# Reshaping a minibinder for a PIN domain-containing protein

The target is a PIN domain-containing protein: MRFLLDTHIFLFFINGDNSISKKIIEIINNPVTEKYISIVSIWEITIKTNIGKLKLKDDINSIYELLDKYRVKILQPSKDDFTTYSTLPLIHKDPFDRLIIAQALANDLTLITDDQYIKSYPNLKLF

The starting binder: MTEEQRELLEEYRAFAKFMMNLAMEALKEQGFGNEYARAQFKDFFDFMQDKIDEIEEYLKKNN

Co-folded model of the target and the binder:
């Protein structure tokens, strides 16, 4: 099973937020589990941290070290991702979240999310 | 702002433009006649431009 982490789940994990389930923590901590995060999630976190709109528990310079530590691979966008994006229903209003949904569908990944709007999208493999 | 922070913000601005170009390539392959797809891509372009504008404003204020 191959996982895609949404931005919110990844932030909760790196900040030590107790709202994520133990099952999700076990998936992320397991070194043999295939795990991805979208580059748009990293982009958003990095920008917001550098302009003071987001505070991380640790220094932002550690984000790539955390990706290495937990063996989270960065998923780059493709034209196929945008083709899928263009077909999605407008249930979720955030284009980055819709692109993450598109990446999960286009790459046959199981999406880990706690967002109820994202969970309502058809054909998603959800954890 | 440190020079390292400035360079990082400039790289992410360039990446935002790269994503917009990639989205434009996908739109061209579908053709401009699909109104639903065009609206989705316009929404993405507007969103990305807002993000670029935010970065540019921050760079100006901290220059």
């Amino acid at each position: 099973m191959r996982f895609l982490l949404d931005t919110h789940i990844f932030l909760f994990f790196i900040n030590g937020d107790n709202s994520i389930s133990k099952k999700i923590i076990e998936i992320i901590n397991n070194p043999v589990t295939e795990k991805y995060i979208s580059i748009v999630s990293i982009w958003e976190i990095t920008i917001k941290t550098n302009i003071g709109k987001l505070k991380l528990k640790d220094d932002i310079n550690s984000i790539y070290e955390l990706l290495d530590k937990y063996r989270v691979k960065i998923l780059q966008p493709s034209k196929d991702d945008f083709t899928t994006y263009s077909t999605l229903p407008l249930i979720h209003k955030d284009p980055f979240d819709r692109l993450i949904i598109a990446q999960a569908l286009a790459n046959d990944l199981t999406l880990i999310t706690d967002d109820q709007y994202i969970k309502s999208y058809p054909n998603l493999k959800l954890f | 702002m440190t020079e390292e922070q400035r360079e990082l913000l400039e790289e992410y601005r360039a990446f935002a433009k790269f994503m917009m170009n990639l989205a434009m390539e996908a739109l061209k392959e579908q053709g401009f006649g699909n109104e639903y797809a065009r609206a989705q891509f316009k929404d993405f372009f507007d969103f990305m431009q807002d993000k670029i504008d935010e970065i540019e404003e921050y760079l100006k204020k901290n220059n």

All structures and binding effects here are computed, and only experiments could confirm them.

## Mutant 1

Q: Are Y to D at binder position 12 and F to E at position 15 neutral for binding?

A: Yes, the pair is predicted to be roughly neutral, so the starting design remains our template. Both acids keep the rings' partners, target I39, W43 and I47. New hydrogen bonds from binder D12 to target W43 and N50 may offset the lost aromatic surface.

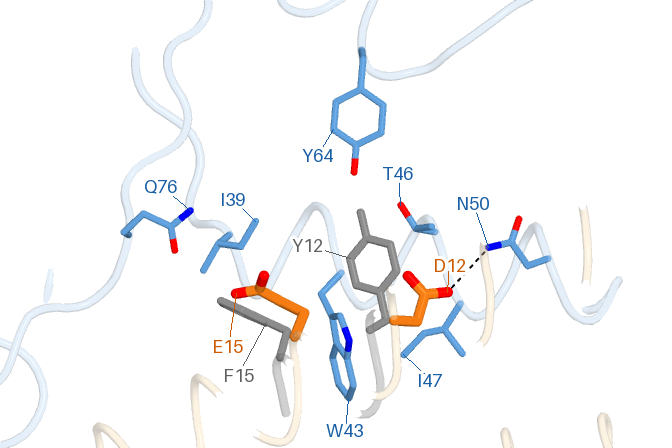
Y to D at position 12 and F to E at position 15 near target I39, W43 and I47, with old side chains gray, new ones orange and target residues blue. Dashes in these pictures mark polar contacts in a single prediction; only those that persist from model to model count as bonds in the text.

## Mutant 2

Q: Is F to V at position 44 bad news for binding?

A: Yes, predicted binding suffers badly. Valine still touches target F82 and Y85, but probably covers these aromatic neighbors less fully than a ring does.

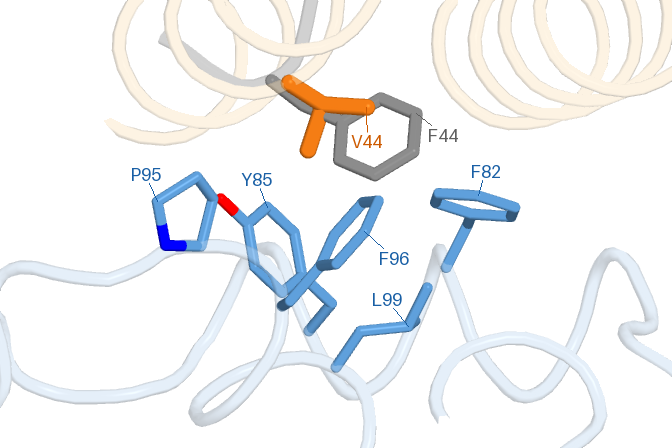
F to V at position 44, beside target F82 and Y85.

## Mutant 3

Q: What is the likely effect of Y to I at position 12 with F to A at position 41?

A: A large predicted loss. The template's Y12 meets target W43 and I47, and its F41 meets target F82 and S86. The mutant cannot be placed reliably, so contacts cannot tell us which swap hurts.

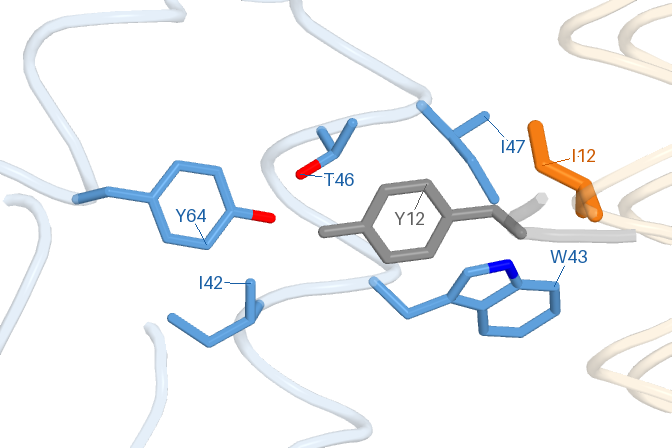
Y to I at position 12, near target W43 and I47.

## Mutant 4

Q: Is the target held less tightly after Y to H at position 36 and Y to W at position 58?

A: No, the modelled grip is about equal, and the template stays. Histidine preserves the hydrogen bond to the backbone of target L88, while tryptophan takes over the contact with target I51.

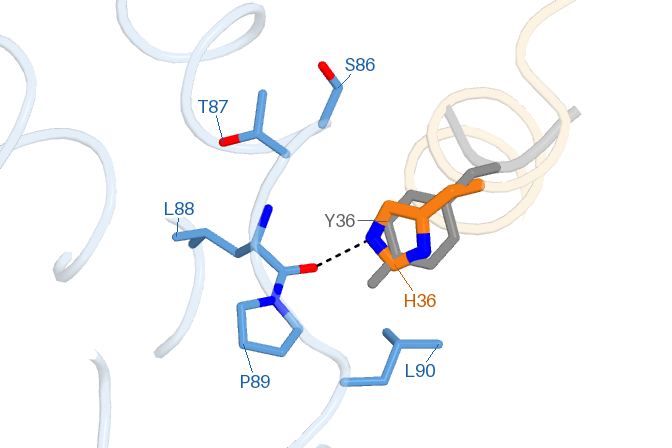
Y to H at position 36, beside target T87 and L88.

## Mutant 5

Q: Suppose we swap E to D at position 29 and F to P at position 41. Is that an upgrade?

A: No, a steep predicted downgrade. Aspartate keeps the salt bridge to target K79, making proline the likelier culprit: it loses target F82, only grazes target Y85 and S86, and may distort the binder's second helix.

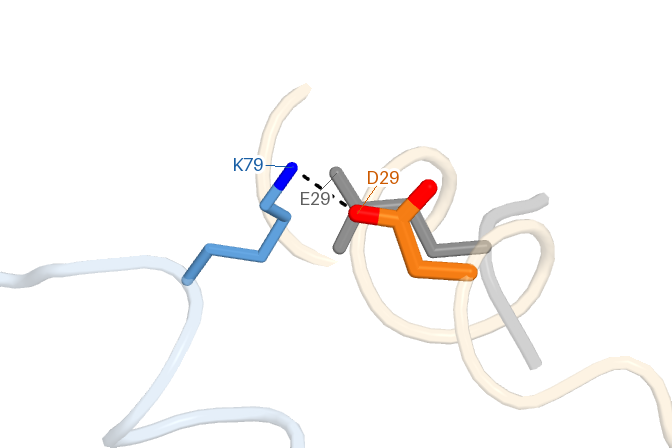
E to D at position 29, with target K79.

## Mutant 6

Q: Do Y to W at position 36 and F to Q at position 41 cost us anything?

A: Yes, computed binding falls. Tryptophan hydrogen-bonds to the target backbone at S86 instead of L88. Glutamine bonds to the backbone of target F82 but gives up the old ring's packing. Either trade could be responsible.

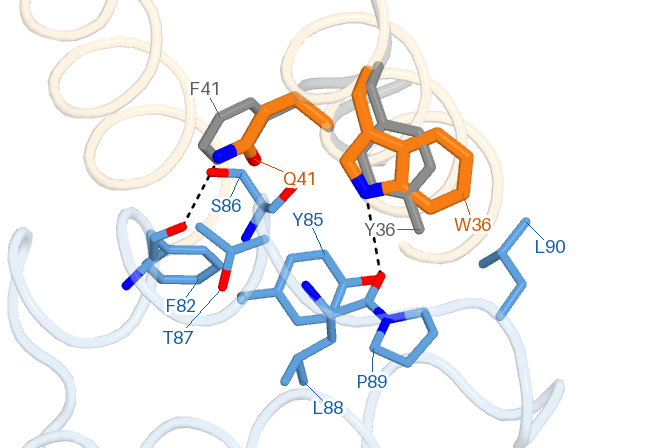
Y to W at position 36 and F to Q at position 41, around target F82, S86 and L88.

## Mutant 7

Q: Is F to W at position 47 a neutral change?

A: No, it is predicted to help, and this mutant becomes the template. The larger ring keeps target P95 and F96 and also reaches target D94, plausibly burying more surface.

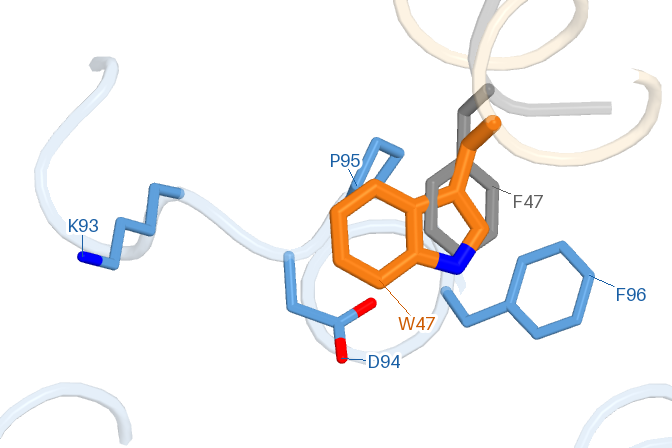
F to W at position 47, beside target D94, P95 and F96.

## Mutant 8

Q: Do L to F at position 22 and Q to N at position 30 spell trouble?

A: Yes, expected binding drops sharply. The template's L22 nestles against target P77, S78 and F82, and its Q30 hydrogen-bonds to target S86. Crowding or a shortened reach could hurt, but the mutant has no dependable structure to check.

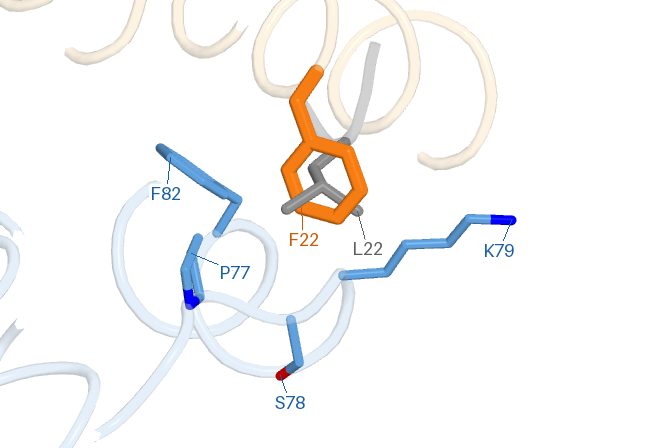
L to F at position 22, near target P77, S78 and F82.

## Mutant 9

Q: What should we expect from Y to A at position 12 with F to Y at position 41?

A: A predicted gain, and both swaps enter the template. Tyrosine keeps a ring against target F82 and S86 and adds a hydrogen bond to the former's backbone. Alanine still touches target I47 and makes a backbone hydrogen bond with target W43. Its small size may let the first helix settle closer, since binder L9 now reaches target N50 and I51, and binder A16 reaches target W43. We cannot credit either swap alone.

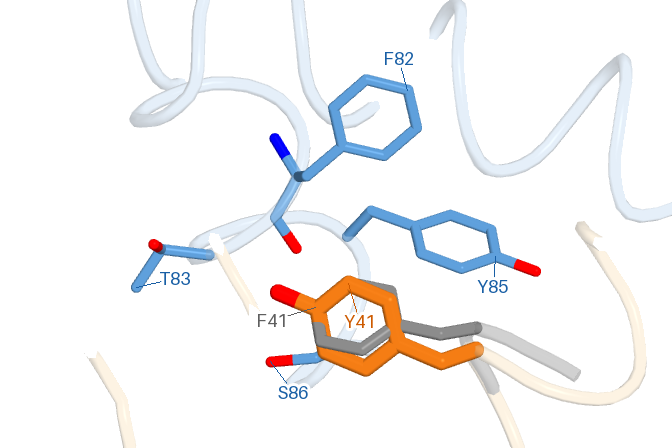
F to Y at position 41, beside target F82 and S86.

## Mutant 10

Q: Does Y to H at position 36, on its own, loosen the grip?

A: No, predicted binding is about as tight, and the template keeps tyrosine. Histidine again touches target T87 and bonds to the backbone of target L88, suggesting that either polar ring serves.

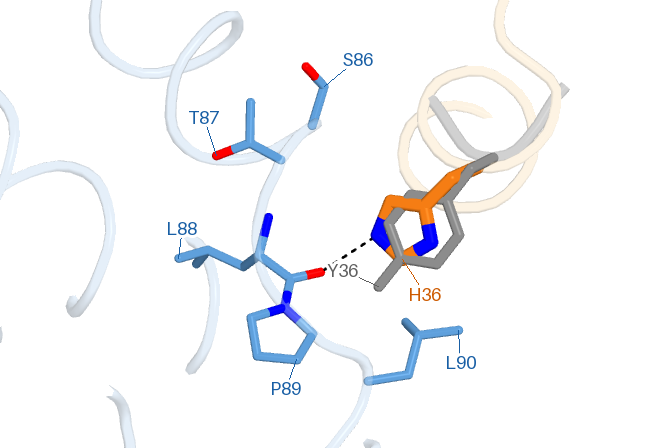
Y to H at position 36, with target T87, L88 and L90.

## Mutant 11

Q: Would M to Y at position 19 with A to T at position 37 be an upgrade?

A: No, a predicted downgrade. Tyrosine keeps target P77 but exchanges target F82 for I39, while binder L22 loses target P77. Threonine, like alanine, merely brushes target S86. Flexible methionine may fit better, though threonine is also a poorer helix former.

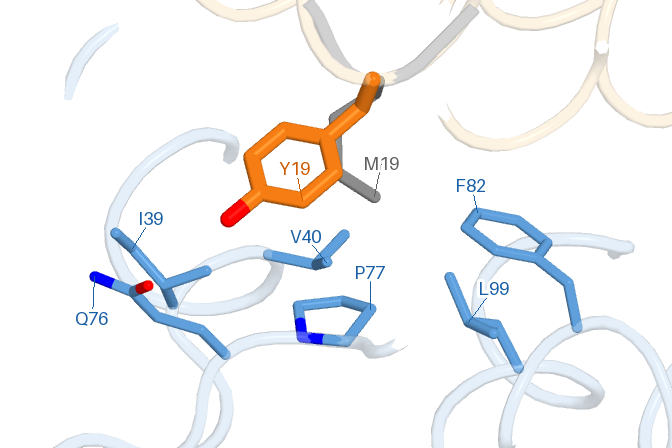
M to Y at position 19, among target I39, P77 and F82.

## Mutant 12

Q: Is there a price for A to L at position 37 with K to G at position 51?

A: Yes, modelled binding weakens. Leucine makes fuller contact with target S86, but glycine all but loses lysine's contact with target W43. That loss, or glycine's tendency to loosen helices, may outweigh the added packing.

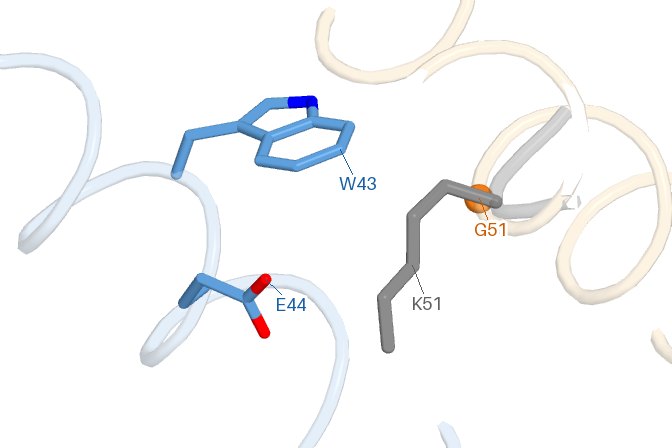
K to G at position 51, near target W43 and E44.

## Mutant 13

Q: Are L to Y at position 22 and M to L at position 48 neutral?

A: No, they are predicted to be highly detrimental. Tyrosine retains target P77, S78, K79 and F82, and leucine retains target W43, so the contacts leave this large loss unexplained.

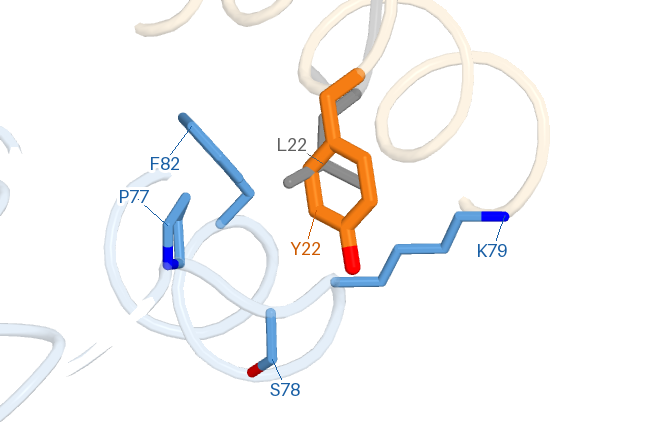
L to Y at position 22, among target P77, S78, K79 and F82.

## Mutant 14

Q: Is Q to A at position 40 bad news?

A: Yes, predicted binding suffers. Glutamine hydrogen-bonds to target R98 and the backbone of target Y85 and L88. Alanine still rests against target Y85 and S86 but makes none of those bonds, which probably explains the loss.

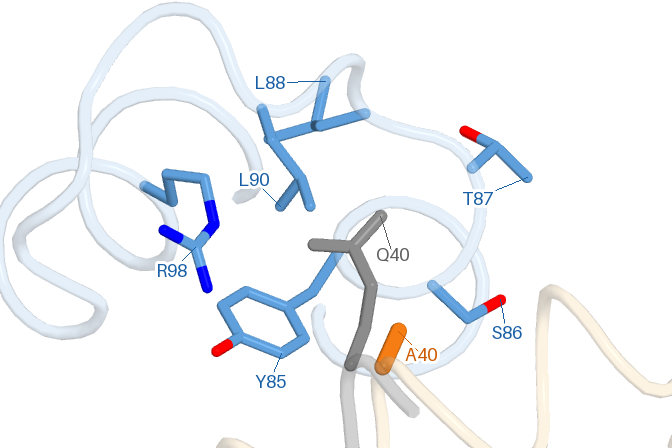
Q to A at position 40, near target Y85, L88 and R98.

## Mutant 15

Q: What is the likely result of E to A at position 29 with Q to Y at position 40?

A: A large computed loss. Alanine gives up the salt bridge to target K79. Tyrosine keeps the hydrogen bond to target L88 but drops those to target Y85 and R98, and binder Y36 loses its own bond to target L88. Both swaps may contribute.

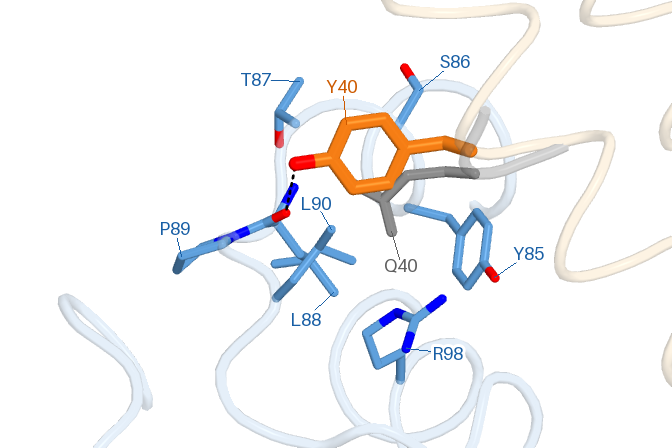
Q to Y at position 40, beside target Y85, L88, L90 and R98.

## Mutant 16

Q: Is the target bound less tightly after A to S at position 12 and A to F at position 16?

A: Yes, far less tightly in the prediction. Serine lacks alanine's backbone hydrogen bond with target W43. Phenylalanine meets target F96 instead of W43, and binder W47 and M48 also lose that tryptophan. Added bulk may be prying the surfaces apart.

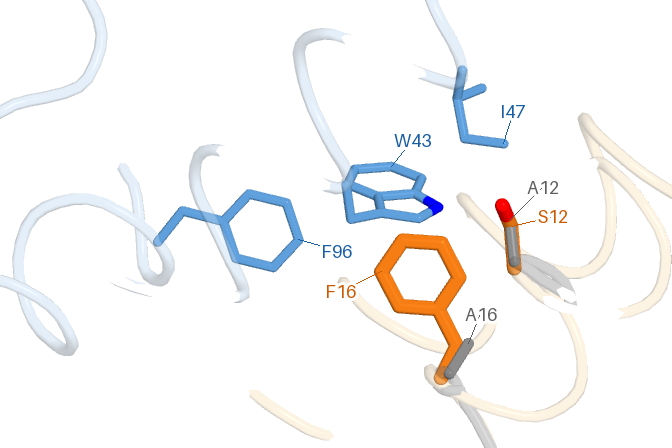
A to S at position 12 and A to F at position 16, with target W43, I47 and F96.

## Mutant 17

Q: Suppose we swap L to Q at position 8 and R to A at position 38. Is that an upgrade?

A: Yes, a predicted upgrade, and both swaps are kept. Where leucine only skims target T46 and N50, glutamine hydrogen-bonds to target N50 and lies against target I60. Position 38 has no lasting target contact either way, so glutamine is the likelier cause, though it is never tested alone.

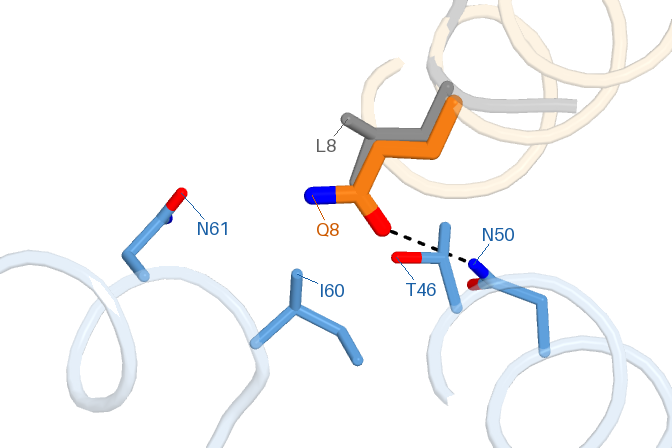
L to Q at position 8, near target T46, N50 and I60.

## What this target wants

The best design is predicted to bind far better than the start, and carries Q8, A12, A38, Y41 and W47: MTEEQREQLEEARAFAKFMMNLAMEALKEQGFGNEYAAAQYKDFFDWMQDKIDEIEEYLKKNN

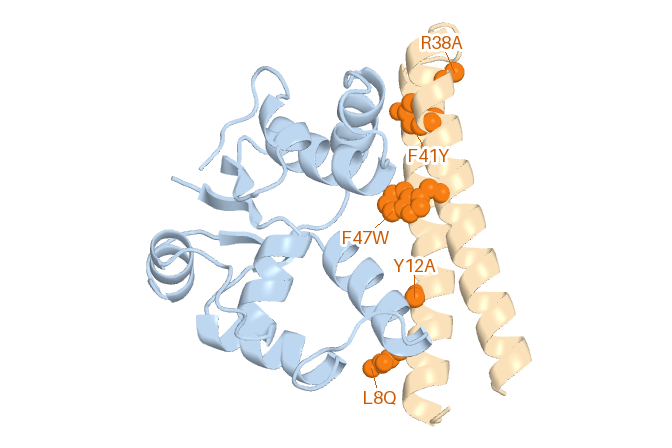
The final complex, with the target pale blue, the binder pale orange and side chains that differ from the start as orange spheres.

The predictions favor an aromatic core on the binder's second helix: F44 against target F82 and Y85, W47 against target P95 and F96, and a ring at position 41 against target F82 and S86. Binder Y41 keeps its packing in the final model, though its hydrogen bond no longer appears. On the first helix, they favor alanines at positions 12 and 16, leaving room for target W43.

Around that core, they favor well-matched polar groups: binder Q40 bonding to the target's backbone and R98, tyrosine or histidine at position 36 for target L88, glutamine at position 8 for target N50, and probably an acid at position 29 for target K79.

Single swaps argue against valine at binder position 44 and alanine at 40. Less certainly, since the evidence comes from pairs, the predictions discourage rings at 16, 19 and 22, removing the ring at 41, and putting proline or glycine in the second helix.